The starting design was a 94-residue helical minibinder, modelled against a bacterial DUF1016 domain-containing protein.

Target sequence: MKDLQNTQLLQNISSLLDNARKKVAVAVNQTIVLSYYEIGRMIVEDEQNGENRAEYGKAVLKDLSLHLTEKFYEIENRILLTF

Starting binder sequence: EELRERFKKYLKELVDDDEDTAIDEFIALLLALMVAISAQFLPPEEAEKNMKKWAEFLLEMKDEMKKEGANSAREAGEFFMREDVREKMLKLVQ

This is the structural model for those sequences.
């Protein structure tokens, strides 16, 4: 009975942790949905305030994506150094 | 390491090497943002699953934007403001 009860407790705690992980993943993805819409809106509004040029918008997007890509590599490197 | 190589793979698939278009750059920006958020807040295995899911979605959206003749940053932004695109994104949340 002790072994069976311990197994059930471990299963219940594991399920609680799985649900917590799912809630975090949902929150991350909800943030992504909002961010994708807001980025679209910001790009549209930025081009309305300035002269709409394909080359201008492309250059701005390229600079932003390079900056975020460098942040991703920086985060990954920090994780590796910690471990 | 593994996440970095996966990010490079998705970026290469989503951005045409011989075409530097506003659509490609918009998609690259969205990929980079999703990867950064996922890597920061999710364990590596979950981040990898999330990256695959969103990269496949972004490829589909790139193809749809090209079929509709979108070719500017404004048109890409307007595309991602559409309600039907938002509905597709909401299906990825779970």
């Amino acid at each position: 009975m002790k072994d069976l009860q311990n197994t059930q407790l471990l299963q219940n705690i594991s399920s609680l942790l799985d649900n917590a992980r799912k809630k975090v993943a949902v929150a991350v993805n909800q943030t992504i949905v909002l961010s994708y819409y807001e980025i679209g809106r910001m790009i549209v509004e930025d081009e309305q305030n300035g002269e709409n040029r394909a080359e201008y918008g492309k250059a701005v997007l390229k600079d932003l994506s390079l900056h975020l890509t460098e942040k991703f590599y920086e985060i990954e490197n920090r994780i590796l150094l910690t471990f | 390491e593994e996440l970095r190589e996966r990010f490079k793979k998705y970026l290469k698939e989503l951005v045409d090497d011989d075409e530097d278009t506003a659509i490609d750059e918009f998609i690259a920006l969205l990929l980079a943002l999703m990867v950064a958020i996922s890597a920061q807040f999710l364990p590596p295995e979950e981040a990898e699953k999330n990256m695959k899911k969103w990269a496949e979605f972004l490829l589909e959206m790139k193809d749809e934007m090209k079929k509709e003749g979108a070719n500017s940053a404004r048109e890409a932004g307007e595309f991602f403001m559409r309600e039907d695109v938002r509905e597709k994104m909401l299906k990825l949340v779970q």

Binder helix 2 ran through the middle of the interface, laying F26, L29, L30 and L33 against a largely hydrophobic surface that included target Y36, I39, L61, L64 and L68. On one side, helix 1 met target T69, F72, Y73 and E76. On the other, helices 3 to 5 covered the target helix running from V24 to Q48. All structures and binding effects here are model predictions, and none was measured in an experiment.

## Step 1: N50→H/L58→G

I'd call N50→H/L58→G a heavy loser for predicted binding. In the parent, these helix 3 residues hydrogen-bonded to target N29 and rested against target Y36, respectively. The variant could not be placed reliably on the target. Histidine changes hydrogen-bond geometry, while glycine removes a hydrophobic side chain and tends to destabilize helices, so either mutation could have been responsible.

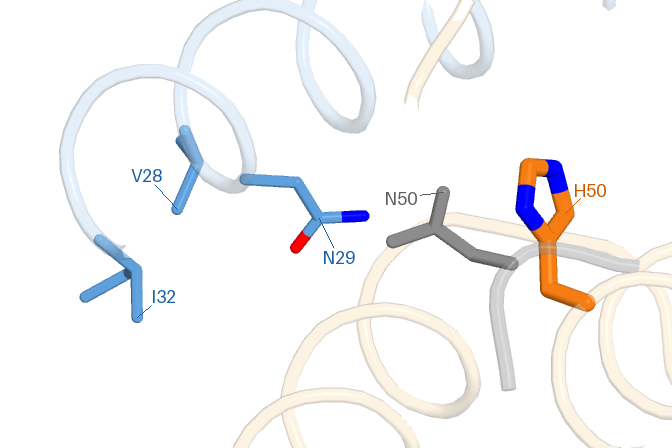
N50→H beside target V28, N29 and I32, with the old side chain in gray, the new one in orange and target residues in blue. Here and below, any dashes link polar atoms that lie close in one sampled model; only those that persist from model to model count as bonds in the text.

## Step 2: E78→D

So, the E78→D variant versus the parent: they were predicted to bind about the same. Both acids only grazed target V44 from helix 4. Shortening a side chain so peripheral probably left little to gain or lose, and the parent stayed.

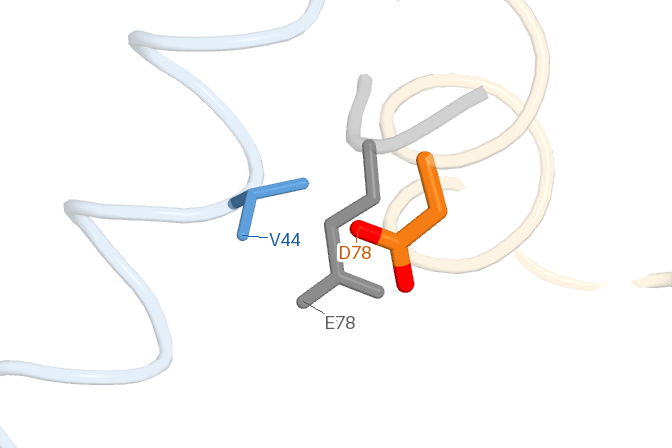
E78→D near target V44.

## Step 3: F7→Y

F7→Y was a predicted gain for binding and became the new parent. The helix 1 phenylalanine had lain against target T69 and F72. Tyrosine kept that packing and added a hydrogen bond to T69, which likely helped: an aromatic ring with a hydroxyl suits a patch offering both a ring and a polar partner.

Elsewhere, binder L29 traded packing against target S65 for a backbone hydrogen bond, and binder W54 lost its packing against target N29.

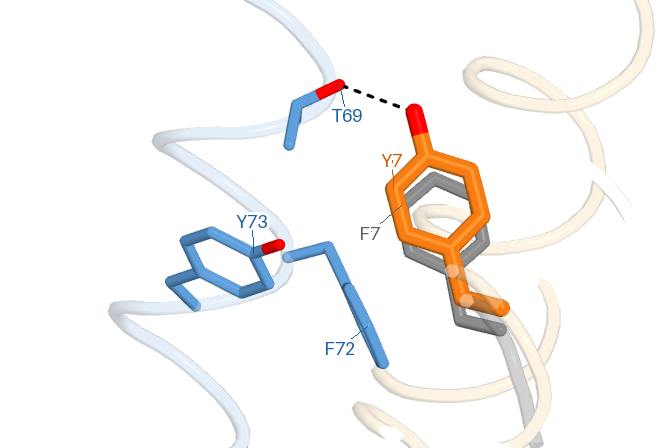
F7→Y beside target T69, F72 and Y73.

## Step 4: A73→K

I'd call A73→K a loser for predicted binding. The helix 4 alanine had only brushed target I43 and L61, whereas lysine pressed against target I43 and G57. Binder D20 gained a salt bridge to target K58, but binder F26 lost contact with target L61. My reading is that a long, charged side chain crowded this corner and disturbed the hydrophobic packing. The parent kept alanine.

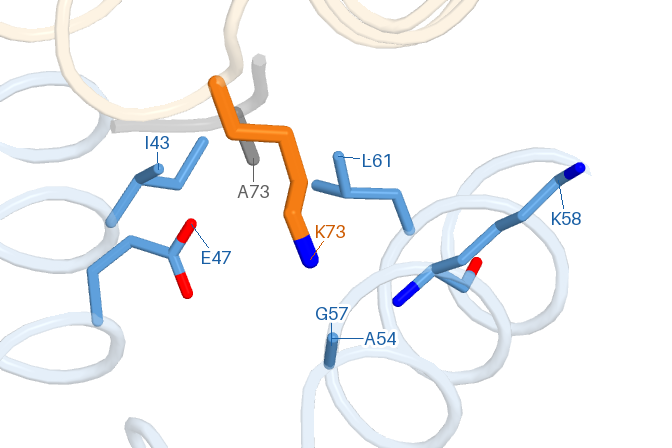
A73→K among target I43, G57, K58 and L61.

## Step 5: L33→S/V93→Q

So, the L33→S/V93→Q variant versus the parent: the variant was predicted to bind far more weakly. Binder L33 had sat in central helix 2 against target Y36 and L68, and V93 in helix 5 against target V26, N29 and Q30. With both made polar, no dependable bound arrangement emerged. Losing a central leucine is a plausible cause, but the pairing prevents assigning blame. Neither mutation was kept.

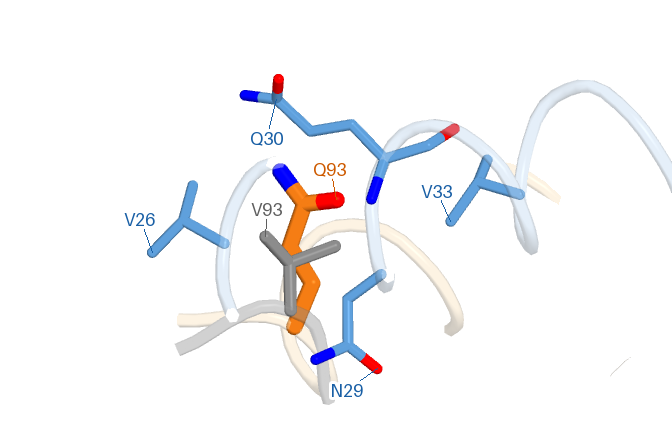
V93→Q near target V26, N29, Q30 and V33.

## Step 6: A36→I

A36→I was predicted to be binding-neutral. In helix 2, alanine had touched target F72, and the larger isoleucine also reached target L68 and K71. However, binder L33 lost its contact with L68, so the extra bulk may simply have redistributed the packing. Alanine stayed.

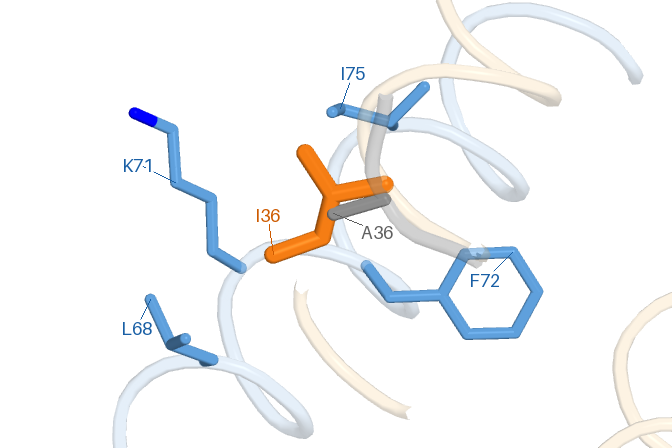
A36→I beside target L68, K71, F72 and I75.

## Step 7: E78→R

I'd call E78→R neutral for predicted binding. Arginine skimmed target V44 just as glutamate had, and binder L42 picked up a distant contact with target V24. Since neither shortening the side chain nor reversing its charge mattered much, position 78 appeared to contribute little. The parent was unchanged.

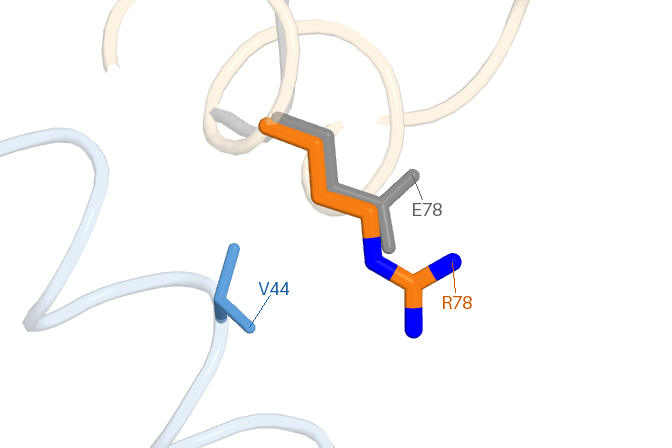
E78→R near target V44.

## Step 8: E2→T/Q40→E

So, the E2→T/Q40→E variant versus the parent: the variant was predicted to bind tighter, and both mutations were carried forward. In helix 2, glutamate kept the glutamine's contact with target I75 and added a salt bridge to target R78. Position 2, in the N-terminal loop, stayed in only faint contact with target E76.

Binder R4 gained packing against target F72 and a hydrogen bond to the backbone of target Y73, while binder E1 lost its backbone hydrogen bond to E76. The new salt bridge is an attractive explanation, but removing an acid near E76 could also have helped, and neither mutation was tried alone.

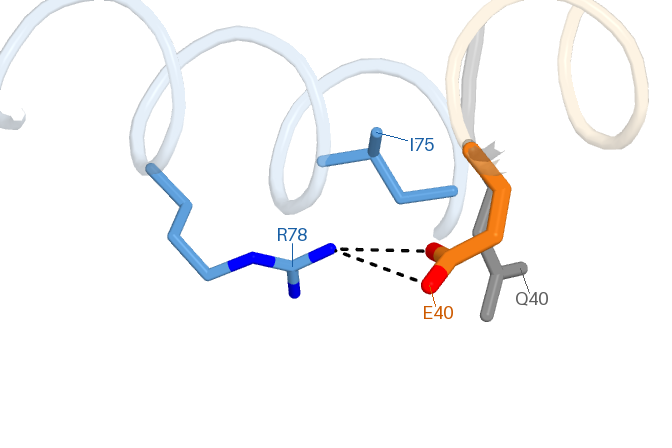
Q40→E beside target I75 and R78.

## Step 9: L58→Y

L58→Y was a predicted loss for binding and was dropped. Tyrosine kept the leucine's contact with target Y36 and even hydrogen-bonded to it. But binder L30 lost its packing against target I39, and binder F80 lost its own against Y36. The bigger ring probably unsettled a closely fitted cluster, costing more than the hydrogen bond returned.

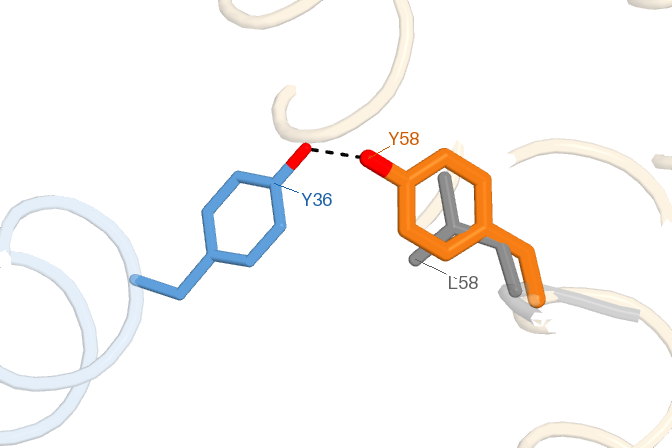
L58→Y against target Y36.

## Step 10: R4→M/L31→A

I'd call R4→M/L31→A a loser for predicted binding, so the parent stood. From helix 1, R4 had formed a salt bridge with target E76 and hydrogen bonds to target N77 and the Y73 backbone. Methionine lost these, though it lay against target T69, F72 and Y73 and kept a backbone hydrogen bond to E76.

Position 31 in helix 2 only grazed target Y36 before and after. The lost polar network is the visible suspect, but the smaller side chain at 31 may have contributed.

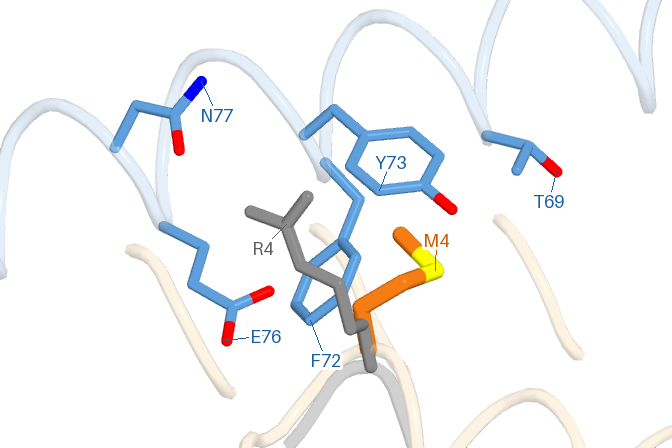
R4→M among target T69, F72, Y73, E76 and N77.

## Step 11: M34→S

So, the M34→S variant versus the parent: predicted binding was about the same. Methionine had touched target I32 from helix 2. Serine kept that contact and added packing and a hydrogen bond with target Y36. Binder L33 and W54 also gained contacts, with target S35 and N29 respectively. These additions may have just offset the lost hydrophobic bulk, and methionine was retained.

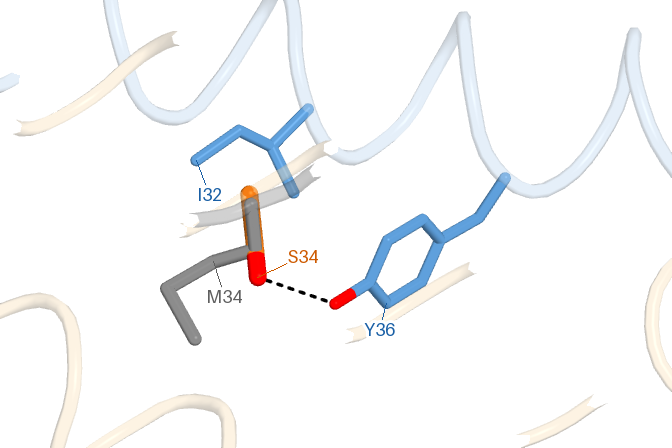
M34→S beside target I32 and Y36.

## Step 12: F80→Y/L92→F

F80→Y/L92→F was a predicted loss for binding and was not kept. In helix 4, tyrosine leaned on target Y36 as phenylalanine had, with no new hydrogen bond. In helix 5, leucine had brushed target N29, but phenylalanine found no consistent partner.

Binder A32 and L33 gained packing, while binder V93 lost target V26 and Q30, and binder R4 lost its packing against target E76. The larger side chains may have shifted the helices, though their effects can't be separated.

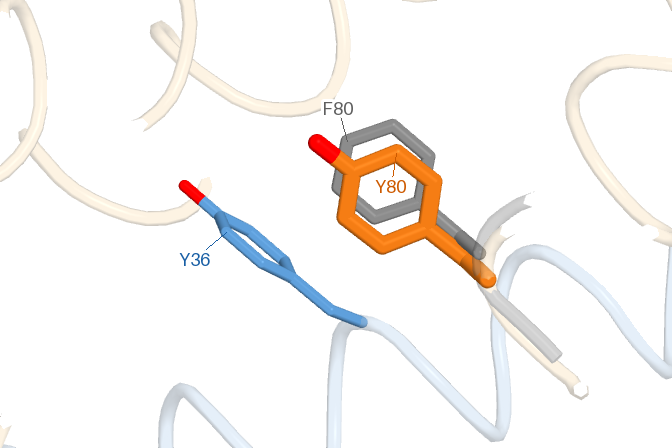
F80→Y against target Y36.

## Step 13: T21→S

I'd call T21→S neutral for predicted binding. Both residues made only glancing contact with target K58 from the loop before helix 2. Binder D20 lost its salt bridge to target K62 at no evident cost, suggesting some tolerance at this edge. Threonine stayed.

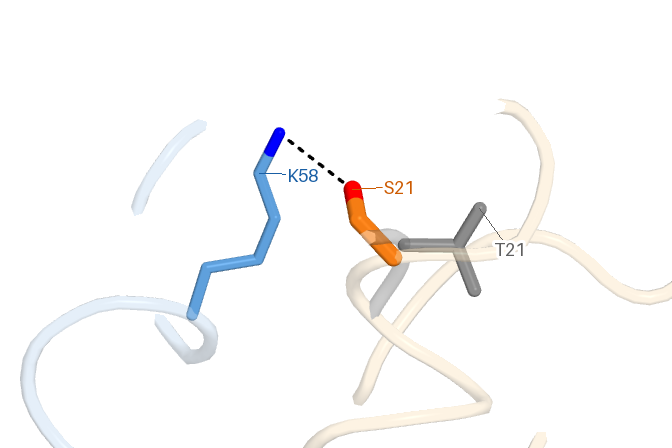
T21→S near target K58.

## Step 14: A32→S

So, the A32→S variant versus the parent: the variant was predicted to bind more weakly and was discarded. The helix 2 alanine had lightly touched target S65, L68 and T69. Serine sat closer against L68 but formed no hydrogen bond to the target, and binder R4 lost packing against target F72 and E76. An unpartnered hydroxyl beside a leucine was probably unfavorable, and serine also supports a helix less well than alanine.

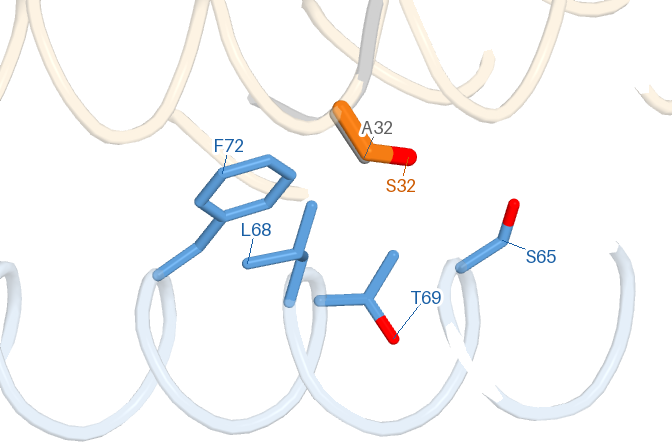
A32→S among target S65, L68, T69 and F72.

## Step 15: L31→E

L31→E was a predicted loss for binding, so leucine stayed. Both side chains scarcely reached target Y36, and that contact doesn't explain the result. Binder L29 and A73 gained packing, but binder L3 lost target F72, and binder R4 lost its hydrogen bonds to target Y73 and N77. Leucine may support the binder's own fold and so help position helix 1. If so, L31→A could have shared the blame in step 10.

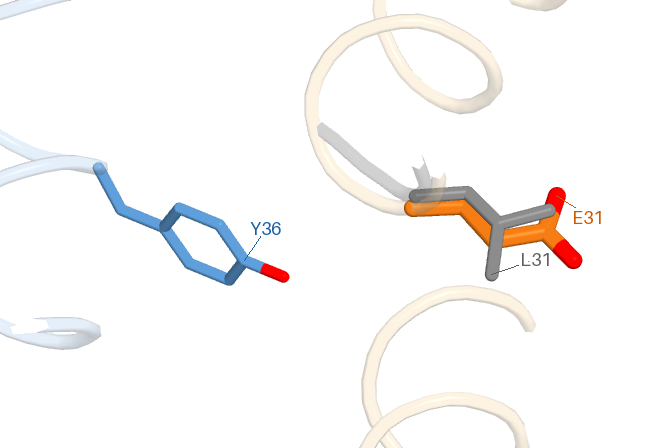
L31→E near target Y36.

## Step 16: V93→A

I'd call V93→A neutral for predicted binding, and it was not adopted. Alanine gave up the valine's contact with target V26 but kept target N29 and Q30, while binder L90 gained contact with target V33. Valine's full bulk therefore seemed dispensable, although this doesn't show whether the glutamine in step 5 was tolerated.

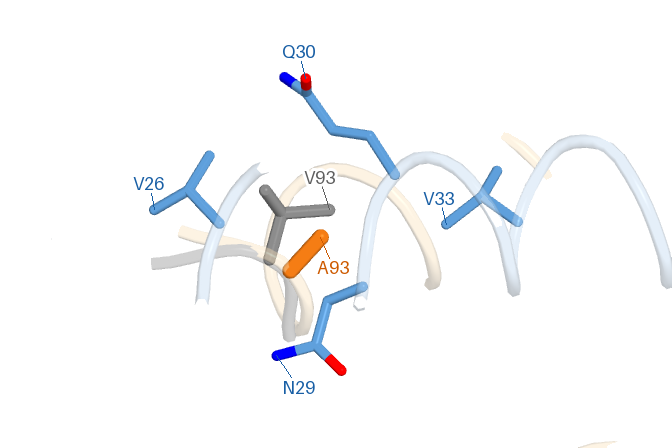
V93→A near target V26, N29, Q30 and V33.

## The final design and what the target favors

The best design came from step 8 and carried E2→T/F7→Y/Q40→E. It was predicted to bind far better than the starting design, with a confidently modelled interface.

Final binder sequence: ETLRERYKKYLKELVDDDEDTAIDEFIALLLALMVAISAEFLPPEEAEKNMKKWAEFLLEMKDEMKKEGANSAREAGEFFMREDVREKMLKLVQ

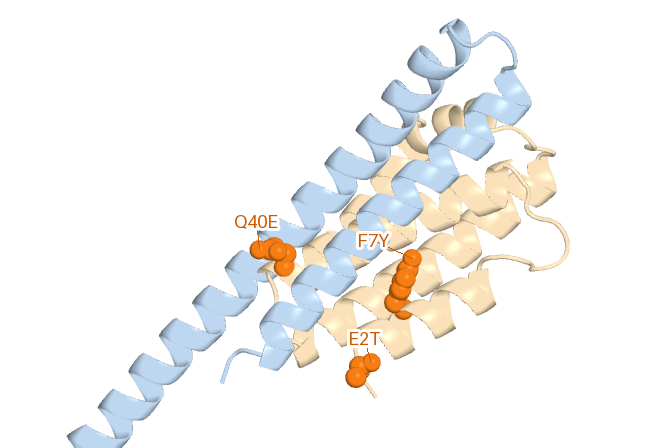
The final complex, with the target in pale blue, the binder in pale orange and side chains that differ from the start as orange spheres.

The predictions favor a closely fitted hydrophobic center. Binder F26, L29, L30 and L33 covered target Y36, I39, L61, L64 and L68, while binder W54, L58, F80 and M89 gathered around target Y36. Most of these were never mutated alone, so their roles are inferred from contacts. Position 58 did better with leucine than tyrosine, positions 32 and 73 favored alanine over the replacements tried, and position 31 favored leucine despite little target contact.

Around that center, the models favor polar groups with specific partners. The clearest case was binder Y7, which kept its ring against target F72 while bonding to target T69. Binder E40 facing target R78, with T2 alongside it in the same variant, was also favored. Binder R4 facing target E76 and binder N50 facing target N29 look worth keeping, though both were changed only in pairs. Positions 21, 34, 36, 78 and 93 accepted their single substitutions without predicted benefit.

The predictions argue against unpartnered polar groups in the hydrophobic center, extra bulk around target Y36, and new contacts that come at the expense of existing packing.